# Editing a minibinder against a Sulfolobaceae protein

The target is a polymerase nucleotidyl transferase domain-containing protein from Sulfolobaceae.

Target sequence: MSEILEICKKVKLLAYFGSYTRQEDFVEGISDINVFLISEDKYLILELASLGYSPIELSEKSFIDLCEKGDPICYYLLYDSNVVCGQFPKSVKFNLNDFTCERIRRSIFPLLSLSVSSFLRQDEISAVSNSFRALRSIIQWRSCTDLKTIPLRNDDLRDRCRELNLSICNEFSDIVLIRRRKAPLSLWSLDKIVEAICSELKISCTKPSKILQVVKNPIQVTYKEDGRVTVKDSLNRETKIA

Starting binder: MTLKERIEEILKEAPGFSEEEVEVFFDWFKKSGFDEKALKILDEDEDDPKLIKKIIKALANQFEIFEDLNN

Predicted starting complex, target first:
């Protein structure tokens, strides 16, 4: 707390953002505490990360440019934040555009790949959290393209998922509960999540249980949008599964 | 193992950077104005692997935003 107030003296803006500002969605010990800074001092990122925060720092110009591009991060910073000190530039506006929706879509397979890879490395917190993020990204992407909105709260995400009649709504509800209860993610649940996500994207994906059958000691999986799947084992050998 | 090699391993595991992305990351890292002091902070935190991972994740986030702005 006092460290944040000392950093406030050095920046044009400091704000919390994400689920830390939405206590009904925040999971202590699991959820990141995201902090946004408008500053030129690159060391503040290292200082905040060293204190356990998840920082993002932009110069005022870079923040304005990010928002003009329609990057979804601008939306989160403007509309899912609580300012601690300073103020946002008064002329900044976010306009949702095709880049916004496409940028959200581009994150889905990387997040799914991180979830499966984390599971294979026995990093349960990361496996659950990245599955949650991948499922959220699908709902946000489809809400962006079809409804011209980006839902932020878990309840809103659930409502938009049902409104859009997406195939992943049960998996989203399940992962929210698994994450909140700090429960383990089973291989069964992960298989279902992979199948649901890939079905929504109309791509066939090799599920984790099959990967474990055909690759000895897998530690990293990469899912590609064209259906390719590559797996790295504990000896750093890569295998193309599909 | 050098600090650079340790950072490379973390980047490949989370956020899952390819070898090429790791090289572009380090070019960005150098051009962004980080100095030897930043690298010393990372080296001095080696006894807390969760903390080092959090620092590298924060840097990877900055790199991805930079990529969004320039591509």
């Amino acid at each position: 707390m006092s460290e944040i107030l000392e950093i406030c003296k050095k920046v044009k803006l400091l704000a919390y953002f994400g689920s830390y500002t939405r206590q009904e969605d925040f999971v202590e010990g699991i959820s990141d505490i995201n902090v946004f800074l408008i500053s030129e001092d690159k060391y503040l990122i290292l200082e905040l990360a060293s204190l356990g925060y998840s920082p993002i720092e932009l110069s005022e110009k870079s923040f304005i440019d990010l928002c003009e591009k329609g990057d979804p991060i601008c939306y989160y910073l403007l509309y899912d934040s609580n300012v601690v000190c300073g103020q946002f530039p008064k002329s900044v506006k976010f306009n949702l555009n095709d880049f916004t929706c496409e940028r959200i879509r581009r994150s889905i397979f990387p997040l799914l790949s991180l979830s499966v890879s984390s599971f294979l490395r026995q990093d349960e917190i990361s496996a659950v959290s990245n599955s949650f993020r991948a499922l959220r990204s699908i709902i946000q992407w489809r809400s962006c393209t079809d409804l011209k909105t980006i839902p932020l709260r878990n309840d809103d995400l659930r409502d938009r998922c049902r409104e859009l009649n997406l195939s992943i709504c049960n998996e989203f509800s399940d992962i929210v509960l698994i994450r909140r209860r700090k429960a383990p993610l089973s291989l069964w649940s992960l298989d279902k999540i992979v199948e649901a996500i890939c079905s929504e994207l109309k791509i066939s994906c090799t599920k984790p249980s099959k990967i474990l059958q055909v690759v000895k000691n897998p530690i990293q999986v990469t899912y590609k949008e064209d259906g390719r799947v590559t797996v790295k084992d504990s000896l750093n050998r890569e295998t193309k599964i599909a | 193992m050098t600090l650079k090699e340790r950072i490379e391993e973390i980047l490949k595991e989370a956020p899952g950077f390819s070898e090429e992305e790791v090289e572009v990351f380090f070019d960005w890292f150098k051009k962004s104005g980080f100095d030897e002091k930043a690298l010393k902070i990372l080296d001095e935190d080696e006894d807390d692997p969760k903390l080092i991972k959090k620092i590298i994740k924060a840097l990877a986030n900055q790199f991805e935003i930079f990529e969004d702005l320039n591509n």

All structures and changes in binding here are computed predictions, not measurements.

## Lys37Glu, Lys57Tyr and Asp68Glu

Problem: Binder Lys37, in helix 3, rests on target Tyr43. In helix 4, Lys57 has no steady partner, while Asp68 salt-bridges target Arg103 and hydrogen-bonds through its backbone to target Lys69. Does the binder bind better with Lys37Glu, Lys57Tyr and Asp68Glu?

Solution: No, predicted binding is far worse, so the starting design stays. Glu37 still meets target Tyr43, Tyr57 finds no partner, and Glu68 adds a salt bridge to target Lys69. These contacts do not explain the loss.

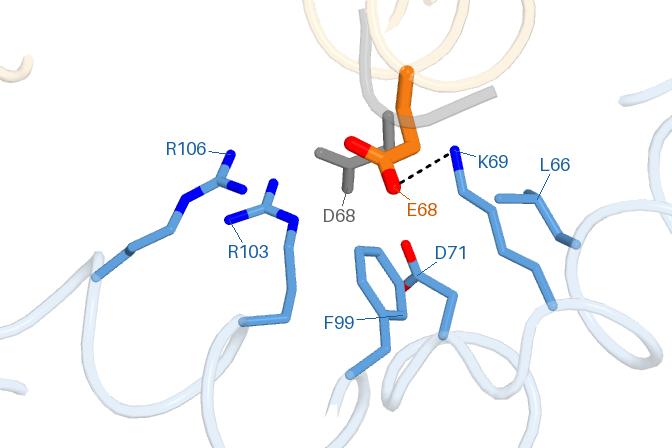
Asp68Glu near target Lys69 and Arg103, with the old side chain gray, the new one orange and target residues blue. Throughout, dashed lines are the polar contacts of just the one model drawn; the text goes by what most predictions agree on, which may be fewer bonds.

## Ile41Val

Problem: Binder Ile41, in helix 3, grazes target Leu46 and Ser50. Would Ile41Val make binding worse or better?

Solution: Worse, by prediction, and the edit is dropped. Valine brushes only target Leu46, so the shorter side chain may fill this space less well.

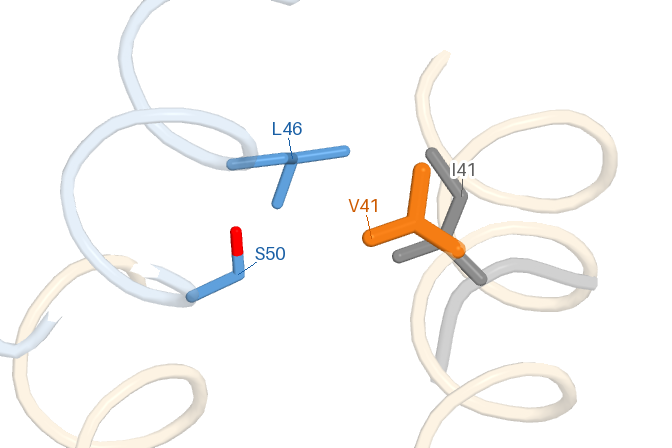
Ile41Val beside target Leu46 and Ser50.

## Asp68Glu

Problem: Binder Asp68 pairs with target Arg103 but lies near the negative target Asp71. Would Asp68Glu alone outcompete the starting design?

Solution: Yes, it is predicted to, and it becomes the best design so far. Glu68 salt-bridges target Lys69, Arg103 and Arg106, probably thanks to its longer reach. The first design's loss therefore likely involves Lys37Glu, Lys57Tyr or both.

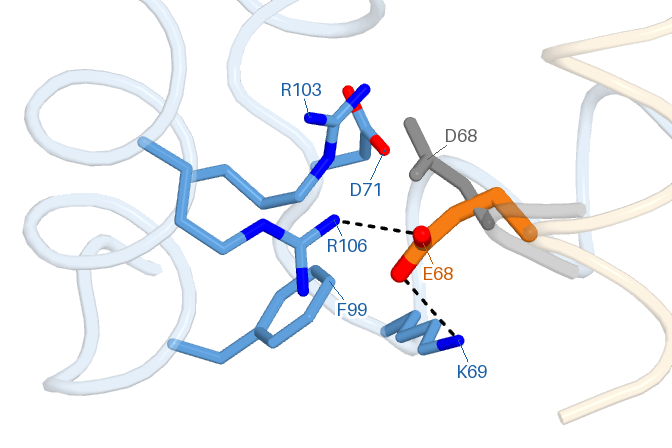
Asp68Glu among target Lys69, Arg103 and Arg106.

## Lys12Arg

Problem: The backbone of binder Lys12, in helix 1, now hydrogen-bonds to target Gln220. True or false: Lys12Arg weakens binding?

Solution: True, predicted binding is much weaker, so lysine stays. Arginine only skims target Gln220, and binder Asp35 and Ala38 lose contact with target Tyr43. With charge unchanged, the bulkier tip may be shifting the fit.

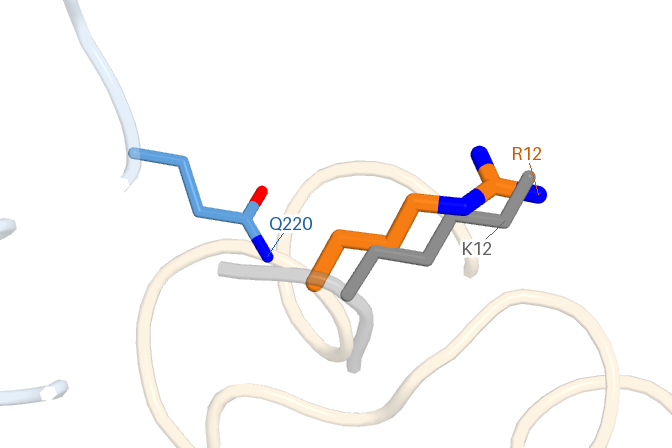
Lys12Arg beside target Gln220.

## Ile55Gln, Lys57Arg and Leu69His

Problem: In binder helix 4, Ile55 touches target Ala49 and Ser50, Lys57 now pairs with target Asp32, and Leu69 lies against target Ser62, Asp65 and Leu66. Do Ile55Gln, Lys57Arg and Leu69His gain or lose affinity?

Solution: Neither; predicted affinity barely moves, and none is kept. Gln55 hydrogen-bonds to the target's Ser50 and Leu46 backbone, Arg57 loses the salt bridge, and His69 retains only target Asp65. Gains and losses may cancel.

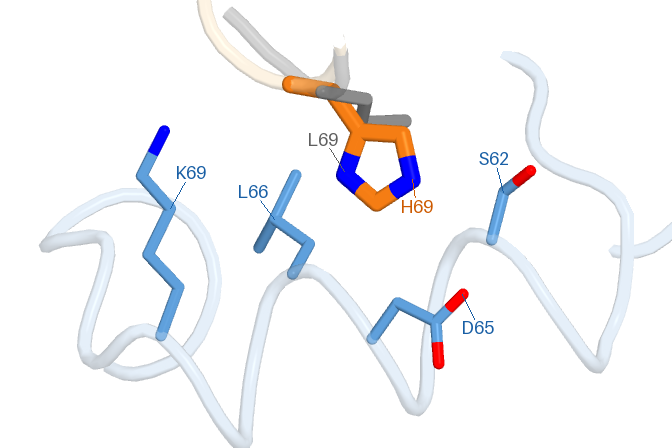
Leu69His near target Ser62, Asp65 and Leu66.

## Leu51His and Ala58Phe

Problem: In binder helix 4, Leu51 sits against target Ser50, and Ala58 against target Pro55. After Leu51His and Ala58Phe, how well does the binder bind?

Solution: Far less well, by prediction, and both are discarded. The binder cannot be placed reliably, so its new contacts are unknown. Phenylalanine may be too large for alanine's space, though the more polar histidine could also contribute.

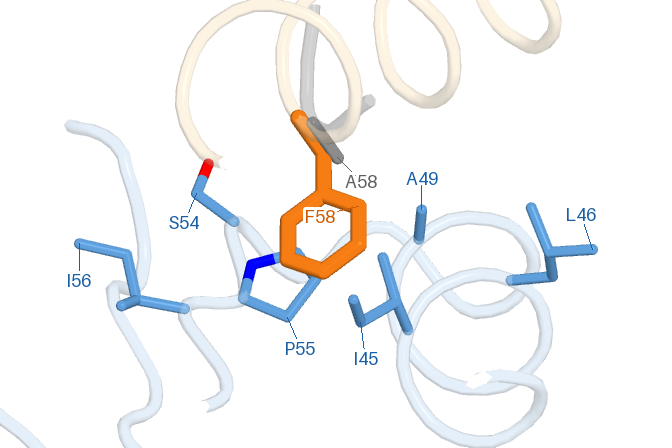
Ala58Phe, laid onto the earlier design's pose, near target Ala49, Pro55 and Ile56.

## Ala14Ser, Lys57Met and Glu68Val

Problem: Binder Ala14, in helix 1, grazes target Leu114, while Lys57 salt-bridges target Asp32, and Glu68 the basic patch around target Arg103. Is binding better with Ala14Ser, Lys57Met and Glu68Val?

Solution: No, it is predicted to be about the same, and none is kept. Ser14 changes little and the salt bridges vanish, but Val68 keeps the backbone bond to target Lys69 and presses against that residue and target Phe99. Nonpolar contact may compensate for lost charge pairing.

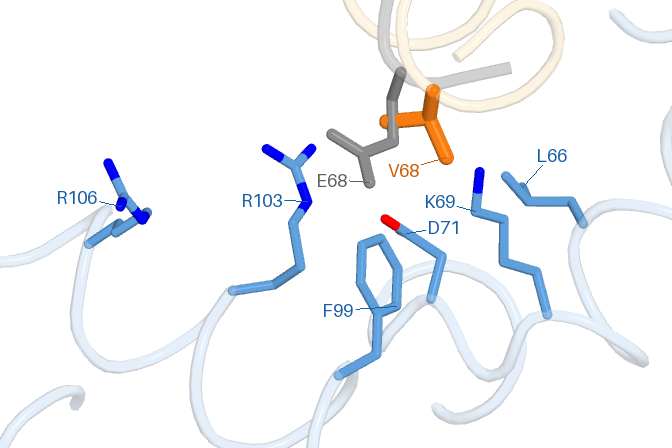
Glu68Val near target Lys69, Phe99 and Arg103.

## Lys37His, Lys54Glu and Leu59Phe

Problem: Binder Lys37 touches target Tyr43. In helix 4, Lys54 salt-bridges target Asp32 and hydrogen-bonds to target Ser54, while Leu59 meets target Leu46. Would Lys37His, Lys54Glu and Leu59Phe make binding worse or better?

Solution: Much worse in the prediction, so all are dropped. His37 adds contact with target Leu46 and Phe59 with target Ile45, but Glu54 loses lysine's partners. Repulsion from target Asp32 is a plausible cause, although this edit is not tested alone.

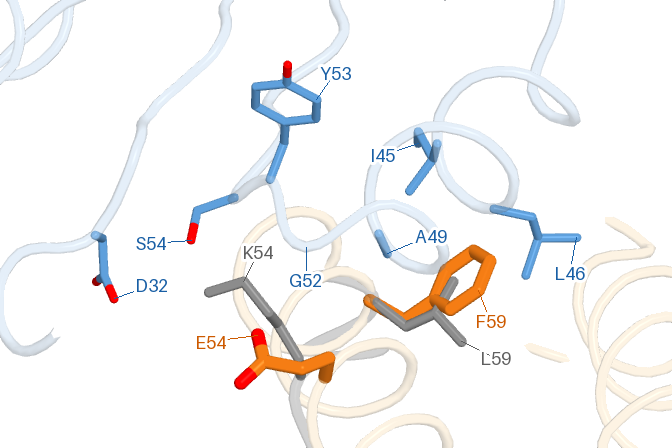
Lys54Glu and Leu59Phe near target Asp32, Ile45, Leu46 and Ser54.

## Pro15Ala and Lys37Arg

Problem: Binder Pro15, in helix 1, brushes target Leu114, and Lys37 rests on target Tyr43. Would a design with Pro15Ala and Lys37Arg outcompete the best design so far?

Solution: Yes, it is expected to, and both edits carry forward. Each position keeps its partner, while binder Phe34 gains contact with target Ile45 and binder Glu13 a backbone bond to target Arg121. Arginine's flat tip may suit the tyrosine ring, or alanine may relax the helix; their effects cannot be separated.

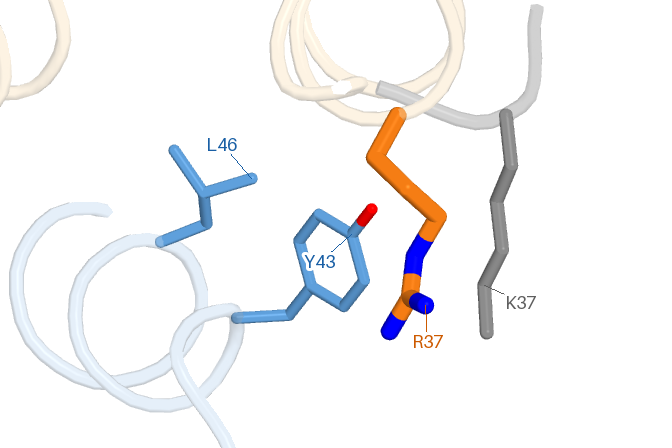
Lys37Arg beside target Tyr43 and Leu46.

## Phe34Tyr, Ile65Leu and Glu68Val

Problem: Binder Phe34, in helix 3, covers target Lys42, Tyr43, Ile45 and Leu46. In helix 4, Ile65 touches target Leu58, and Glu68 pairs with target Lys69 and Arg103. True or false: Phe34Tyr, Ile65Leu and Glu68Val weaken binding?

Solution: False, predicted binding strengthens, making this the best design so far. Tyr34 adds a hydrogen bond to the target's Lys42 backbone. Leu65 reaches target Ile56, Leu58 and Leu66, and Val68 meets target Leu66, Asp71 and Phe99. Broader hydrophobic contact and the new bond may together outweigh the lost salt bridges.

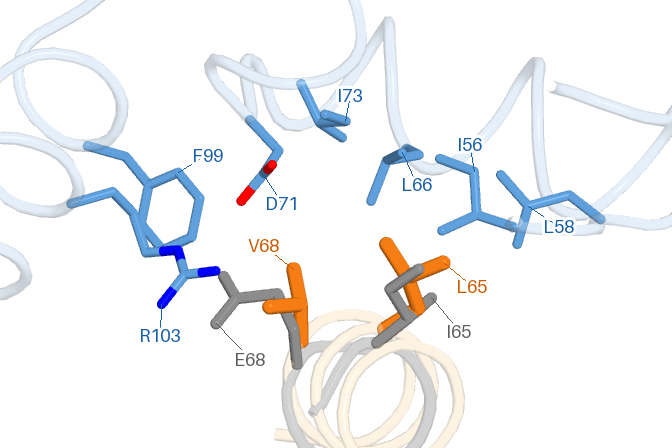
Glu68Val and Ile65Leu near target Ile56, Leu58, Leu66 and Phe99.

## Ala14Ser and Lys50Phe

Problem: Binder Ala14 skims target Leu114, and Lys50, in helix 4, has no lasting target contact. Do Ala14Ser and Lys50Phe raise or lower affinity?

Solution: Neither; computed affinity is similar, and both are set aside. Ser14 still skims target Leu114 and Phe50 only grazes target Gly52, probably burying too little surface to help.

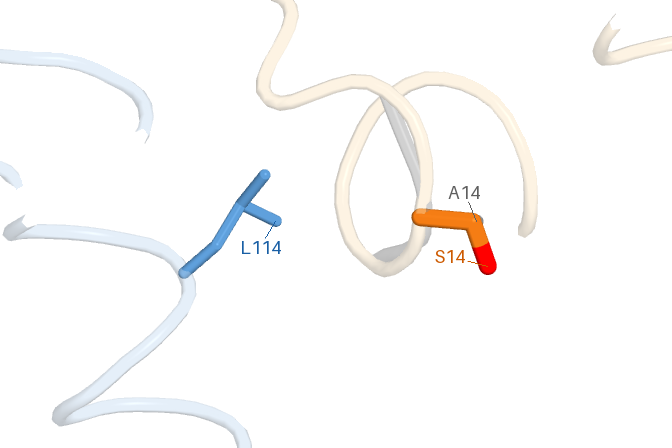
Ala14Ser beside target Leu114.

## Ala14Ser, Phe17Tyr and Glu19Asp

Problem: Binder Ala14 brushes target Leu114, loop residue Phe17 has no steady target partner, and Glu19, in helix 2, salt-bridges target Lys232. After Ala14Ser, Phe17Tyr and Glu19Asp, how well does it bind?

Solution: About as well as before, by prediction, and none is kept. Ser14 and Tyr17 add no contacts. The shorter Asp19 loses the salt bridge, suggesting that this pairing contributes little.

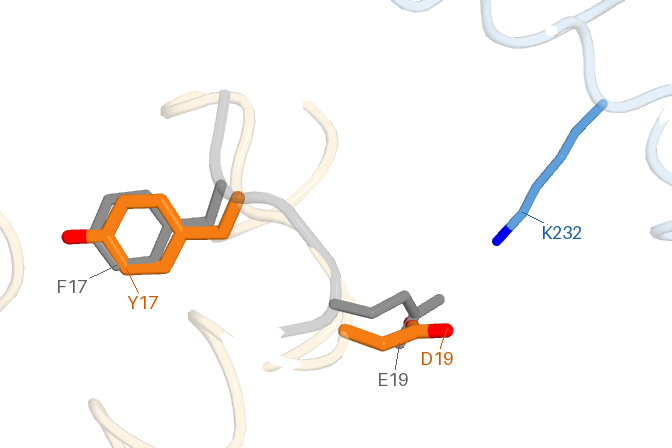
Glu19Asp and Phe17Tyr with target Lys232.

## Glu13Gln, Arg37Met and Ala38Ile

Problem: Binder Glu13, in helix 1, salt-bridges target Arg121. In helix 3, Arg37 touches target Tyr43 and Leu46, and Ala38 also meets that leucine. Do Glu13Gln, Arg37Met and Ala38Ile improve binding?

Solution: No, modelled binding is about level, and the edits are dropped. Gln13 trades the salt bridge for a backbone bond, Met37 touches target Lys42 and Leu46, and Ile38 gains no partner. Binder Tyr34 loses its hydrogen bond, perhaps offsetting any added nonpolar contact.

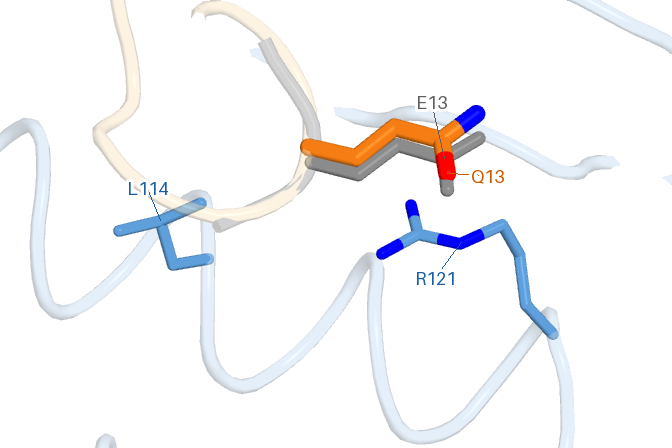
Glu13Gln near target Leu114 and Arg121.

## Asn71Leu

Problem: Asn71, at the binder's tail, lightly touches target Lys69. Would Asn71Leu make binding worse or better?

Solution: Neither, by prediction, so asparagine stays. Leu71 meets target Phe99 and makes a backbone bond to target Lys69, but binder Val68 loses its own. The bond seems merely to move.

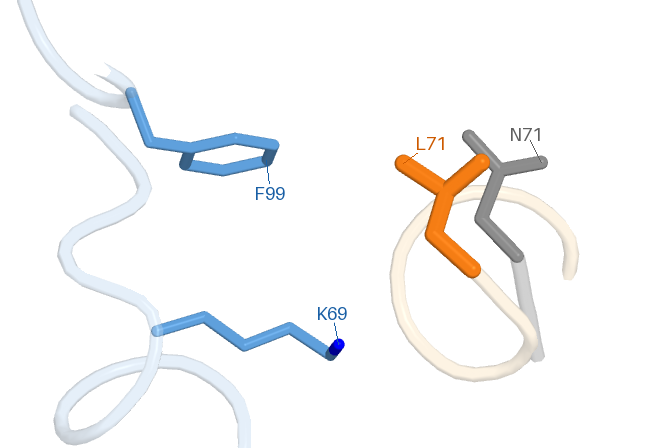
Asn71Leu beside target Lys69 and Phe99.

## Tyr34Leu and Arg37Ile

Problem: Binder Tyr34 bonds to the target's Lys42 backbone and, like Arg37, lies against target Tyr43 and Leu46. Would Tyr34Leu with Arg37Ile outcompete the best design so far?

Solution: Plausibly not; they are predicted to be evenly matched, and neither edit is kept. The hydrogen bond goes, but both new residues still cover target Tyr43 and Leu46, suggesting that this coverage matters more.

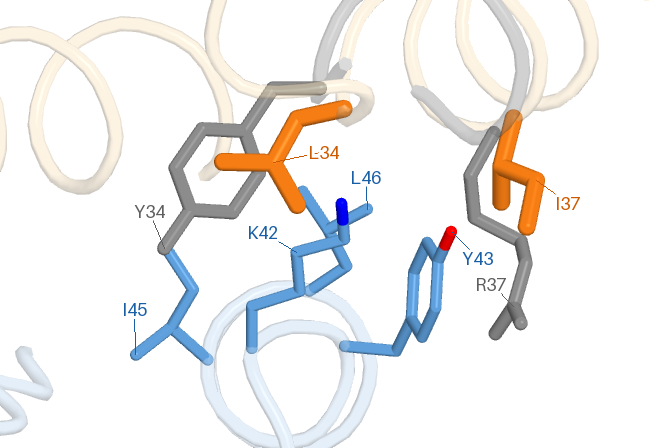
Tyr34Leu and Arg37Ile near target Lys42, Tyr43, Ile45 and Leu46.

## Glu19Leu, Ser32Asp and Leu69Glu

Problem: In binder helix 2, Glu19 pairs with target Lys232, and Ser32's backbone bonds to target Lys42. Binder Leu69 rests on target Ser62, Asp65 and Leu66. True or false: Glu19Leu, Ser32Asp and Leu69Glu weaken binding?

Solution: True, predicted binding is weaker, and all are discarded. Leu19 loses the salt bridge, Asp32 keeps the backbone bond, and Glu69 only hydrogen-bonds to target Ser62. Replacing nonpolar contact with a negative charge near target Asp65 may be responsible, though no design isolates it.

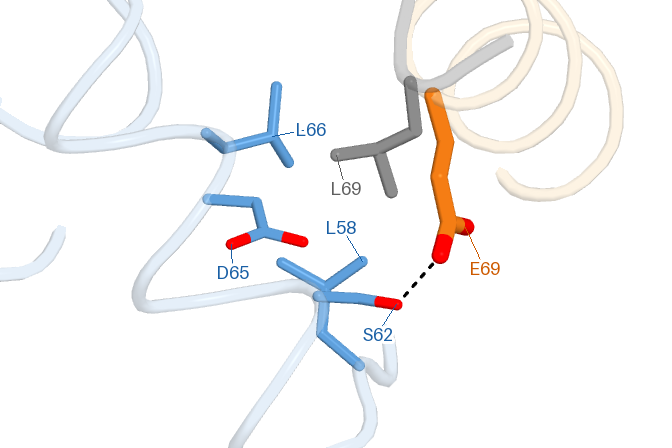
Leu69Glu near target Ser62, Asp65 and Leu66.

## What this target wants from a binder

The best design overall carries Pro15Ala, Phe34Tyr, Lys37Arg, Ile65Leu and Asp68Val, the last by way of glutamate. It is predicted to bind far better than the start, with a confidently modelled interface.

Final binder: MTLKERIEEILKEAAGFSEEEVEVFFDWFKKSGYDERALKILDEDEDDPKLIKKIIKALANQFELFEVLNN

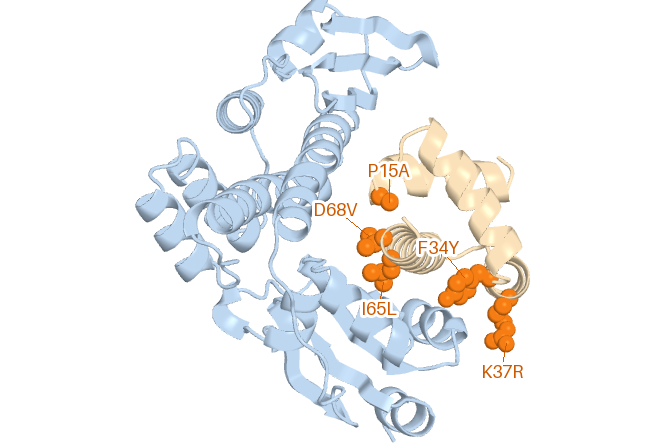
The final complex, with the target pale blue, the binder pale orange and side chains that differ from the start as orange spheres.

The predictions favor an interface carried by binder helices 3 and 4. In helix 3, positions 34 and 37 need side chains that cover target Tyr43 and Leu46: tyrosine with arginine serves, and leucine with isoleucine does about as well. Position 41 prefers isoleucine to valine.

In helix 4, the favored design places Lys54 opposite target Asp32, Leu51 on target Ser50, a small Ala58 against target Pro55, and Gln62 bonded to the target's Glu57 backbone. Its nonpolar Leu65, Val68 and Leu69 gather around target Leu66. At binder position 68, glutamate also improves on aspartate.

The predictions argue against arginine at binder position 12. Less certainly, because these edits come in groups, they disfavor acids at 37, 54 and 69, and histidine at 51 combined with bulk at 58. Extra hydrophobic residues at the fringe, at binder positions 50 and 71, bring no evident gain.